Mutating a nanobody against an antibiotic biosynthesis monooxygenase

The target was an antibiotic biosynthesis monooxygenase from Actinomycetota, or possibly one domain of it: MIRSVLYLRPCADAGAEIVDFYRRHRVLERAAQQDGCLGAELQLPTKGSGDVLVTALWRDADAYRGWLDNPVRAENADVLGYLVENFDAGVSGETYEVVLRVEPR

The starting nanobody had this sequence: QVQLVESGGGLVQPGGSLRLSCAASGFSIINYVMNWYRQVPGQGLEWVTSILPNGTTLYADSVKGRFTVSRDNPKSTVSLQMNSLKPEDTGVYYCMARDDKDKKLTHWGQGTQVTVSS

This is the structural model for those sequences.
């Protein structure tokens, strides 16, 4: 089980604009339709400025690769490029193997 | 040398309309992300809307469907049409330009007051 974390540095505190982009284009909903996606979230920093996080959980690395290769992911990437510092249209998130998981009782 | 000047603010009754204008001088806006922010009394700055160099528009949920942003690159102006105004829209409206190449380069206007009151 793989967790992806994409770190988006907002231009001039453009965090709300990034949220609107994700909401308007339903980017997370479309990622959640990808085979092997177990959920996706967008996070804002709770204090001050900082990165916007795009996080998702994947059954395995192949499921995440399937999302990276999905043409839907590249739609409107130029819009995100206006909102994020040092944006590369080919950028992908960091991935982590989930080695310990605890559910609340 | 570089300047943004907002105009078109004023006093309007609830349900009324205003059109704000932002005029840039000393630079071309063609490669700039153009933004409107507002400062509501007792609160910090709130993002209202953006219009990108490619013409894409983004809106805060609180103004979506009521406000329309547009740009005129040859005239170096940005407009904000505000319809169905509410008391909650009261504040100082600021135009802000952000360079897409030097993404830390920003220019701010001085603001224009919008008051929505009976």
């Amino acid at each position: 089980m793989i967790r992806s974390v994409l770190y988006l540095r907002p231009c001039a505190d453009a965090g709300a604009e990034i949220v609107d982009f994700y909401r308007r284009h339903r980017v997370l909903e479309r990622a959640a339709q990808q085979d092997g996606c177990l959920g996706a979230e967008l996070q804002l920093p709770t204090k001050g400025s900082g990165d916007v996080l795009v996080t998702a959980l994947w059954r395995d690395a192949d499921a995440y690769r399937g999302w990276l290769d999905n043409p839907v992911r590249a739609e409107n990437a130029d819009v995100l490029g206006y909102l994020v510092e040092n944006f590369d249209a080919g950028v992908s998130g960091e991935t982590y193997e989930v080695v310990l998981r605890v559910e609340p009782r | 040398q570089v300047q943004l000047v907002e105009s078109g603010g004023g006093l309007v009754q609830p349900g009324g309309s205003l059109r704000l204008s932002c005029a840039a001088s000393g630079f071309s806006i063609i490669n700039y992300v153009m933004n409107w922010y507002r400062q509501v009394p007792g609160q910090g700055l709130e993002w209202v809307t953006s219009i990108l160099p490619n013409g894409t528009t983004l809106y805060a949920d609180s103004v979506k469907g009521r406000f329309t942003v547009s740009r005129d690159n040859p005239k170096s102006t940005v407009s904000l049409q505000m319809n169905s105004l509410k008391p909650e829209d009261t504040g100082v409206y600021y135009c802000m330009a952000r360079d897409d190449k030097d993404k830390k380069l920003t220019h701010w206007g001085q603001g224009t007051q919008v008051t929505v009151s009976s």

The site was largely helical, with A16, E17, D20, F21, R23 and R24 on one stretch and D78, V79, G81, Y82 and L83 on another, bordered by loop residues including C11 and V84. The binder's CDR loops gathered around target Y82, while its framework faced the charged helix. Numbering here is sequential along each chain, without an antibody scheme.

All structures were modelled, and every verdict on binding is a prediction drawn from those models, with nothing measured. Each variant was compared with the parent, the best design up to that point.

We began in CDR2 with L58F, replacing a leucine that rested against target D20 and L83. Predicted binding was essentially unchanged. The phenylalanine also reached E17, F21, R24 and V79, but hydrogen bonds shifted: binder Y37 lost E17 and N54 lost D78, while W47 and S50 each bonded to E17. Gains and losses may have cancelled, and the parent stayed.

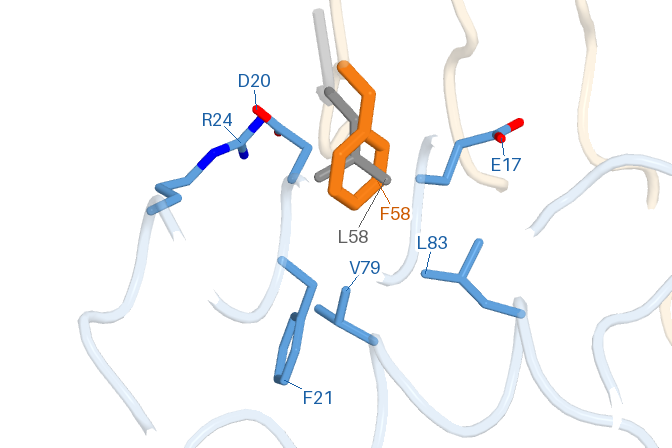
L58F near target E17, D20, F21, R24, V79 and L83, with the old side chain gray, the new one orange and target residues blue. The close-ups each come from a single predicted structure, whose polar contacts are dashed; the discussion ignores those that don't recur across predictions.

L58T put a small polar residue in place of that same leucine on D20 and L83. This variant badly underperformed in silico, and the model could not place it reliably. Threonine probably offered too little nonpolar surface for the spot.

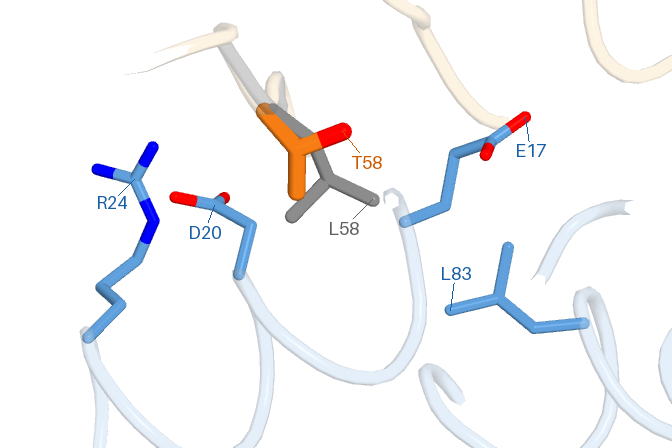
L58T laid onto the parent's pose, with target E17, D20, R24 and L83.

With L58V, the side chain facing D20 and L83 became shorter but stayed hydrophobic. The modelled interaction got weaker, again without a dependable pose. Valine, like threonine, branches close to the backbone and may have lacked leucine's reach. We still had the starting design as parent.

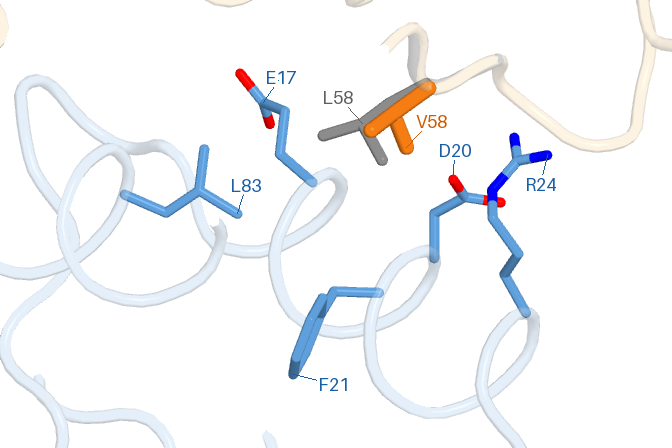
L58V overlaid on the parent's pose beside target E17, D20, F21, R24 and L83.

Next door, Y59S removed a tyrosine that only grazed target D20 and R24. Predicted binding improved. The backbone of S59 formed a hydrogen bond to D20, and binder L58 now packed against F21 too. Since the new bond came from the main chain, losing the bulky ring probably let this strand settle closer to the helix. This variant became the parent.

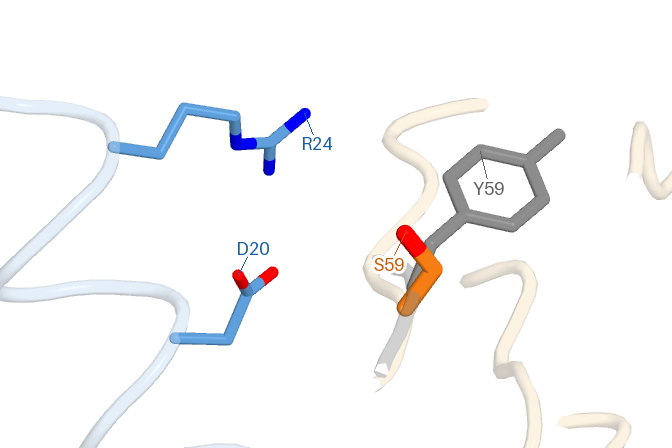
Y59S with target D20 and R24.

On that background came L58F again, with the leucine now touching target E17, D20, F21 and L83. By the model, the variant was much less likely to bind, and its position on the target was uncertain. Perhaps the more closely seated strand left less room for a ring that had been tolerated before.

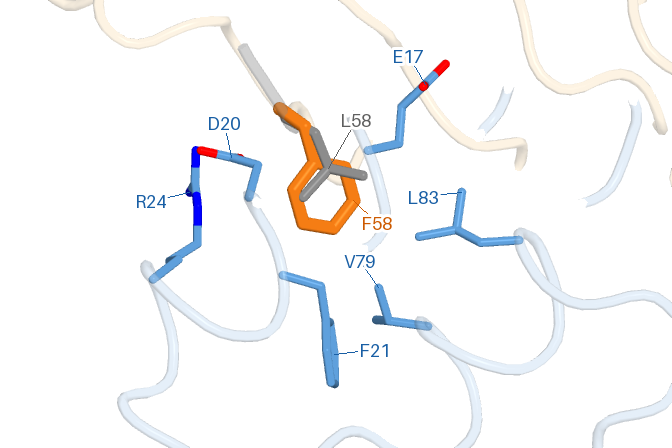
L58F on the S59 background, among target E17, D20, F21, R24, V79 and L83.

The next variant paired S50T in CDR2 with D100S in CDR3. Binder S50 had brushed target E17, and D100 had lain against Y82. The pair outperformed the parent in silico and was carried forward. T50 and S100 kept much the same contacts, while binder K103 gained a hydrogen bond to the backbone of target V84 and N54 slipped off Y82. Removing a negative charge near an acidic target surface may have helped, but neither mutation was tested alone.

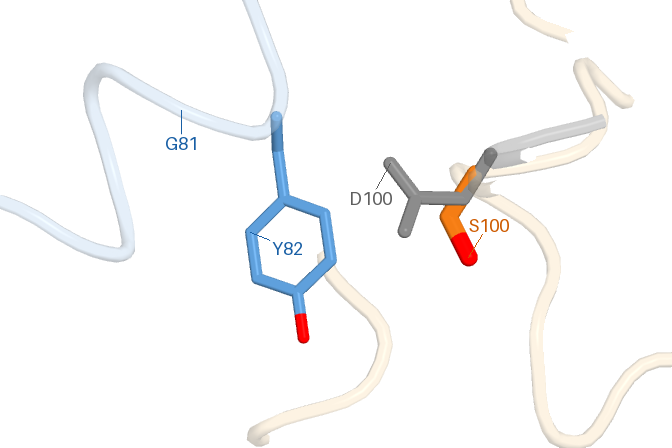
D100S beside target G81 and Y82.

L58F was then made in this parent, where the leucine still contacted E17, D20, F21 and L83. Predicted binding was reduced. The ring added target R24 and V79, and binder T50 bonded to E17, but the hydrogen bonds from Y37 to E17 and N54 to D78 disappeared, along with W47's packing on D20. This closely resembled the neutral exchange in the starting design, so contacts alone did not explain the drop. In no background had the ring's broader reach brought a predicted gain.

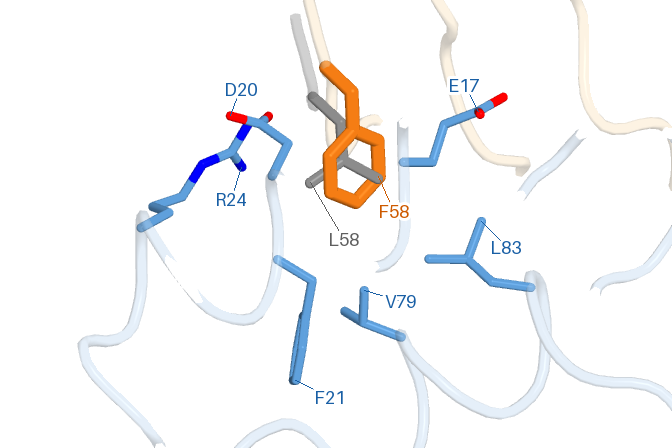
L58F in the design carrying T50, S59 and S100, with target E17, D20, F21, R24, V79 and L83.

V33N and T56V changed a CDR1 valine lying on target Y82 and a CDR2 threonine lying on V79. The modelled interaction was about as strong as before. N33 hydrogen bonded to the backbone of Y82, V56 stayed on V79, and T50 bonded to E17, while Y37 and N54 lost their hydrogen bonds. It looked like an even trade, and neither mutation was kept.

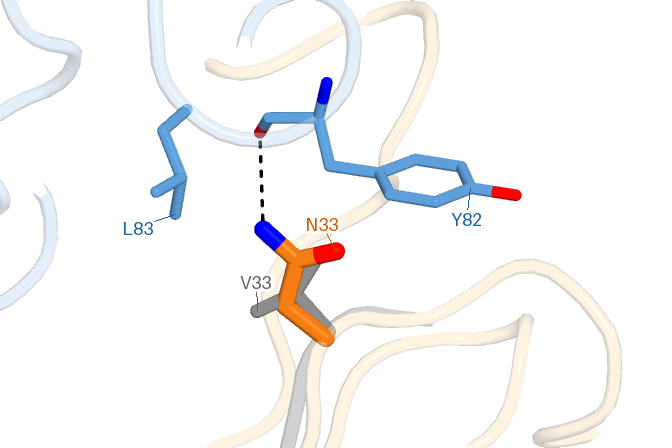
V33N next to target Y82 and L83.

L58N came together with R98L. The leucine had covered its patch around target F21 and L83, while R98 in CDR3 had packed against C11 and hydrogen bonded to the backbone of Y82. Predicted binding fell sharply, and no trustworthy pose emerged. Either mutation could have been responsible, since one made a hydrophobic contact polar and the other removed a hydrogen bond donor.

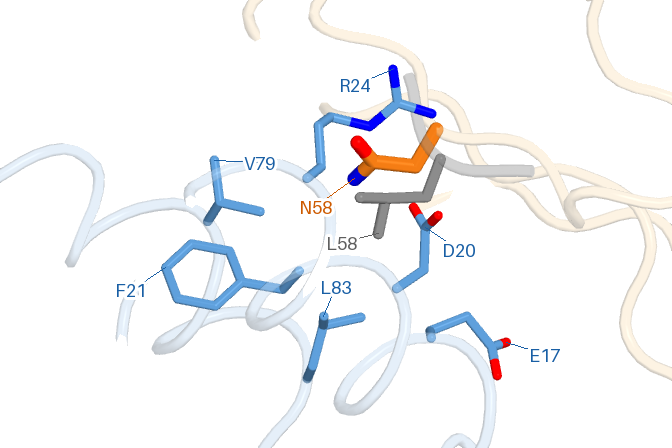
L58N with target E17, D20, F21, R24, V79 and L83.

T56S and T57I altered adjacent CDR2 threonines, the first packed against target V79 and the second bonded through its backbone to R24. The modelled interaction got stronger, making this the new parent. S56 made only light contact with V79, and I57 kept the bond to R24, so the contacts gave no clear reason for the gain. Isoleucine may have steadied the strand, though its effect could not be separated from the serine's.

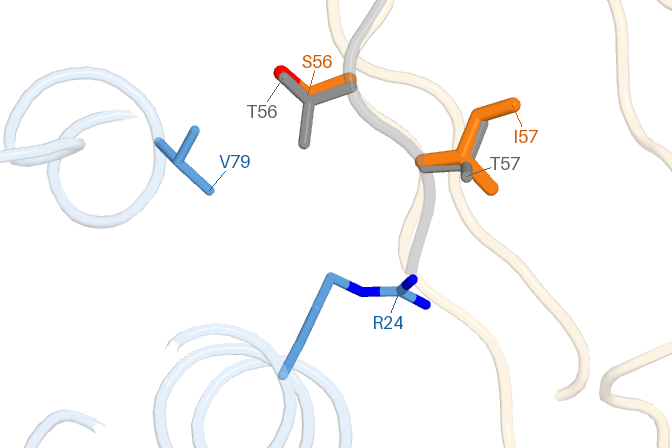
T57I and T56S with target R24 and V79.

L52A and S56N followed. Binder L52 had spanned target V79 and Y82, and S56 had only skimmed V79. This variant underperformed in silico and was set aside. A52 held on to Y82 alone, while N56 packed against V79. A polar asparagine was plausibly a poor substitute for leucine's hydrophobic cover, although the two mutations were not separated.

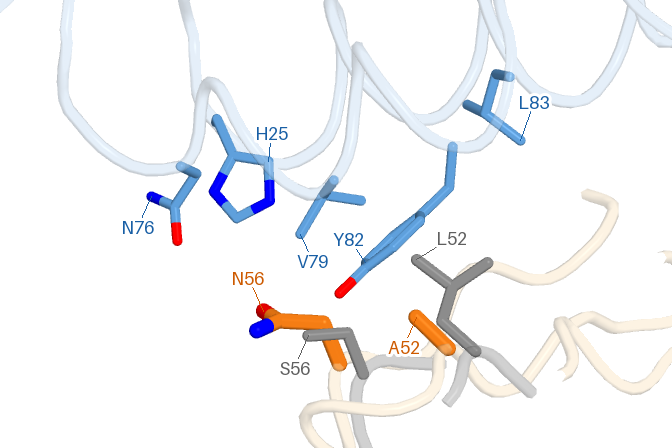
L52A and S56N amid target H25, N76, V79, Y82 and L83.

In CDR3, R98F and K103F exchanged two basic residues for aromatic ones. Both had touched target C11, with R98 bonding to the backbone of Y82 and K103 to that of G81 and V84. The model judged this variant far less likely to bind. F98 lay against C11, A12 and A14, and F103 found no lasting contact. Backbone carbonyls at the end of a helix welcome positively charged donors, a role that phenylalanine cannot fill, which probably accounted for the loss.

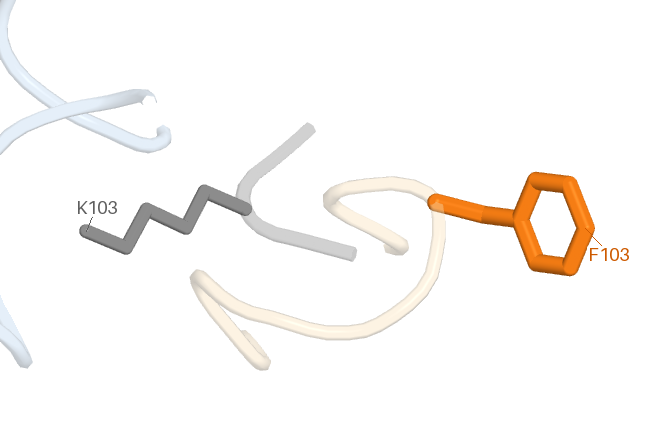
K103F with the parent laid onto the variant's pose, and no target residue near enough to draw.

I57T and S59Y restored two starting residues, at positions whose backbones had bonded to target R24 and D20, respectively. Predicted binding was greatly reduced. Both bonds vanished, leaving only glancing contacts, although binder W47 gained a bond to E17. T57 had made its bond to R24 earlier, when S59 was present, so the returning tyrosine was the likelier cause of the strand losing its hold.

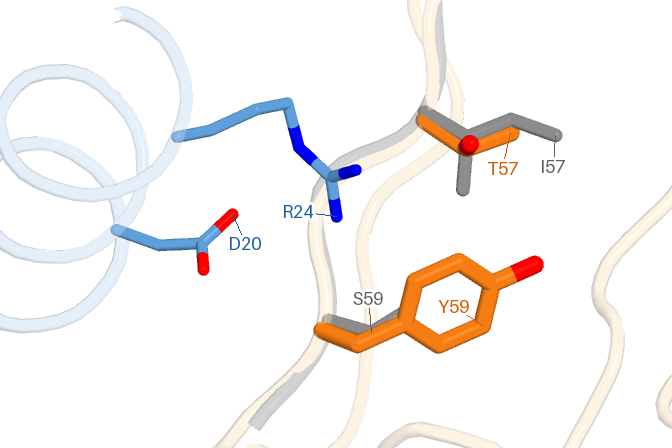
S59Y and I57T facing target D20 and R24.

V33T and K103N replaced the valine on target Y82 and the lysine that touched C11 and bonded to the backbone of G81 and V84. The modelled interaction became much weaker. T33 hardly reached Y82, and N103 kept only the C11 contact. Asparagine is uncharged and was probably too short to make the lysine's bonds, though the looser packing at position 33 may have contributed.

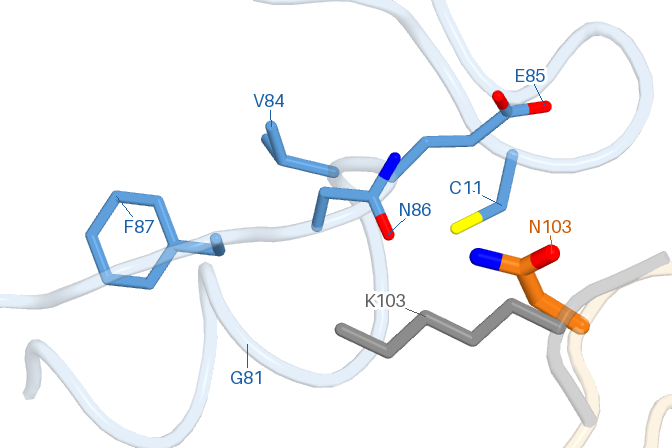
K103N with target C11, G81, V84, E85, N86 and F87.

Another variant combined L58A with R98L. The leucine had touched target D20, F21 and L83, and the arginine had contacted C11 and the backbone of Y82. In silico, it underperformed by a wide margin. A58 no longer reached L83, and L98 packed against C11 and A12 without the hydrogen bond. New packing by binder L52 on L83 and N54 on Y82 apparently could not compensate, and either mutation might have caused the decline.

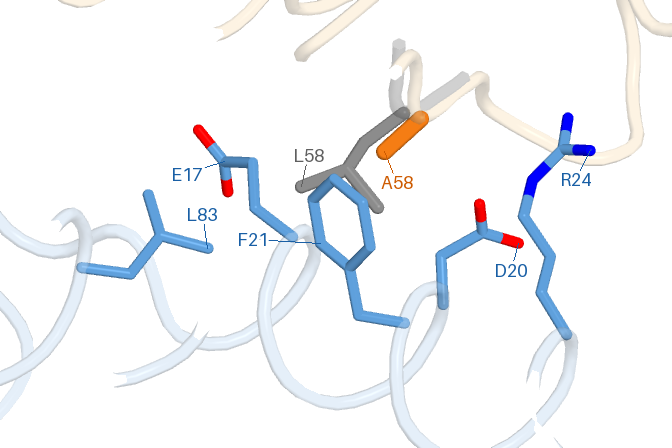
L58A near target E17, D20, F21, R24 and L83.

P53F replaced the CDR2 proline that sat against target Y82. This variant was much less likely to bind, by the model, which found no convincing placement for it. The large ring may have crowded Y82, or the loop may have needed proline to hold its shape.

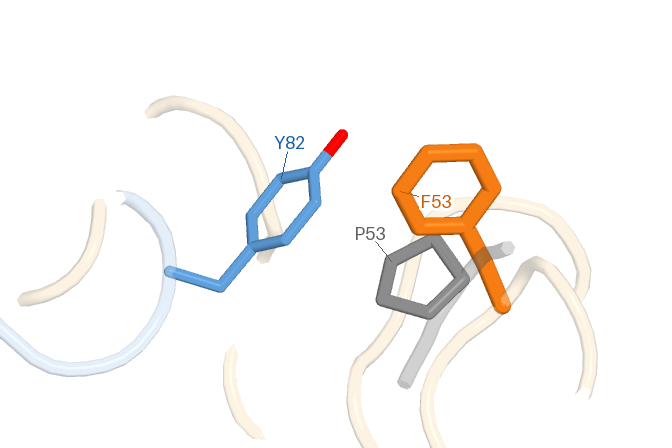
P53F beside target Y82.

The best design overall carried S50T, T56S, T57I, Y59S and D100S. Its predicted binding was far better than the starting nanobody's, and its interface was modelled with confidence: QVQLVESGGGLVQPGGSLRLSCAASGFSIINYVMNWYRQVPGQGLEWVTTILPNGSILSADSVKGRFTVSRDNPKSTVSLQMNSLKPEDTGVYYCMARDSKDKKLTHWGQGTQVTVSS

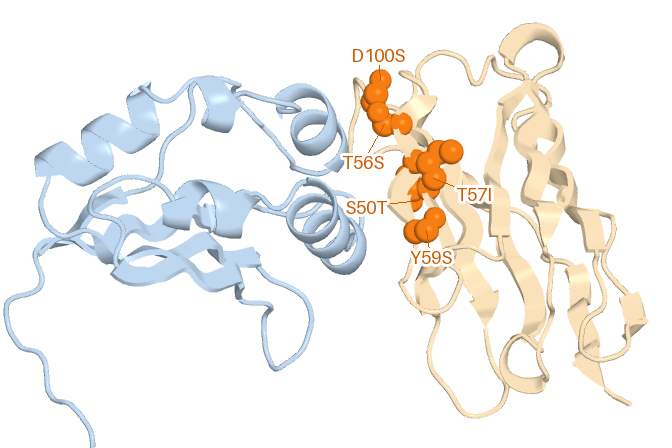
The final complex, with the target pale blue, the binder pale orange and side chains that differ from the start as orange spheres.

So what did this target want from a binder? The predictions favored close packing around target Y82, supplied by V33, L52, P53 and a small neutral S100, with L52 also covering V79. They favored leucine at binder position 58, against D20, F21 and L83. Beside it, they favored a small residue at 59, which seemed to let the backbone at 57 and 59 bond to R24 and D20. In CDR3, they favored the long, positively charged donors R98 and K103 for the backbone of G81, Y82 and V84, although those positions were only mutated in pairs.

The framework completed the modelled interface, with Y37 bonded to target E17, W47 against the helix, and salt bridges from D61 to R23 and K64 to D20, but none of these binder residues was varied. The predictions argued against shorter, polar or aromatic residues at 58, tyrosine at 59, phenylalanine at 53, and combinations that stripped hydrophobic cover from 52 or hydrogen bonds from CDR3.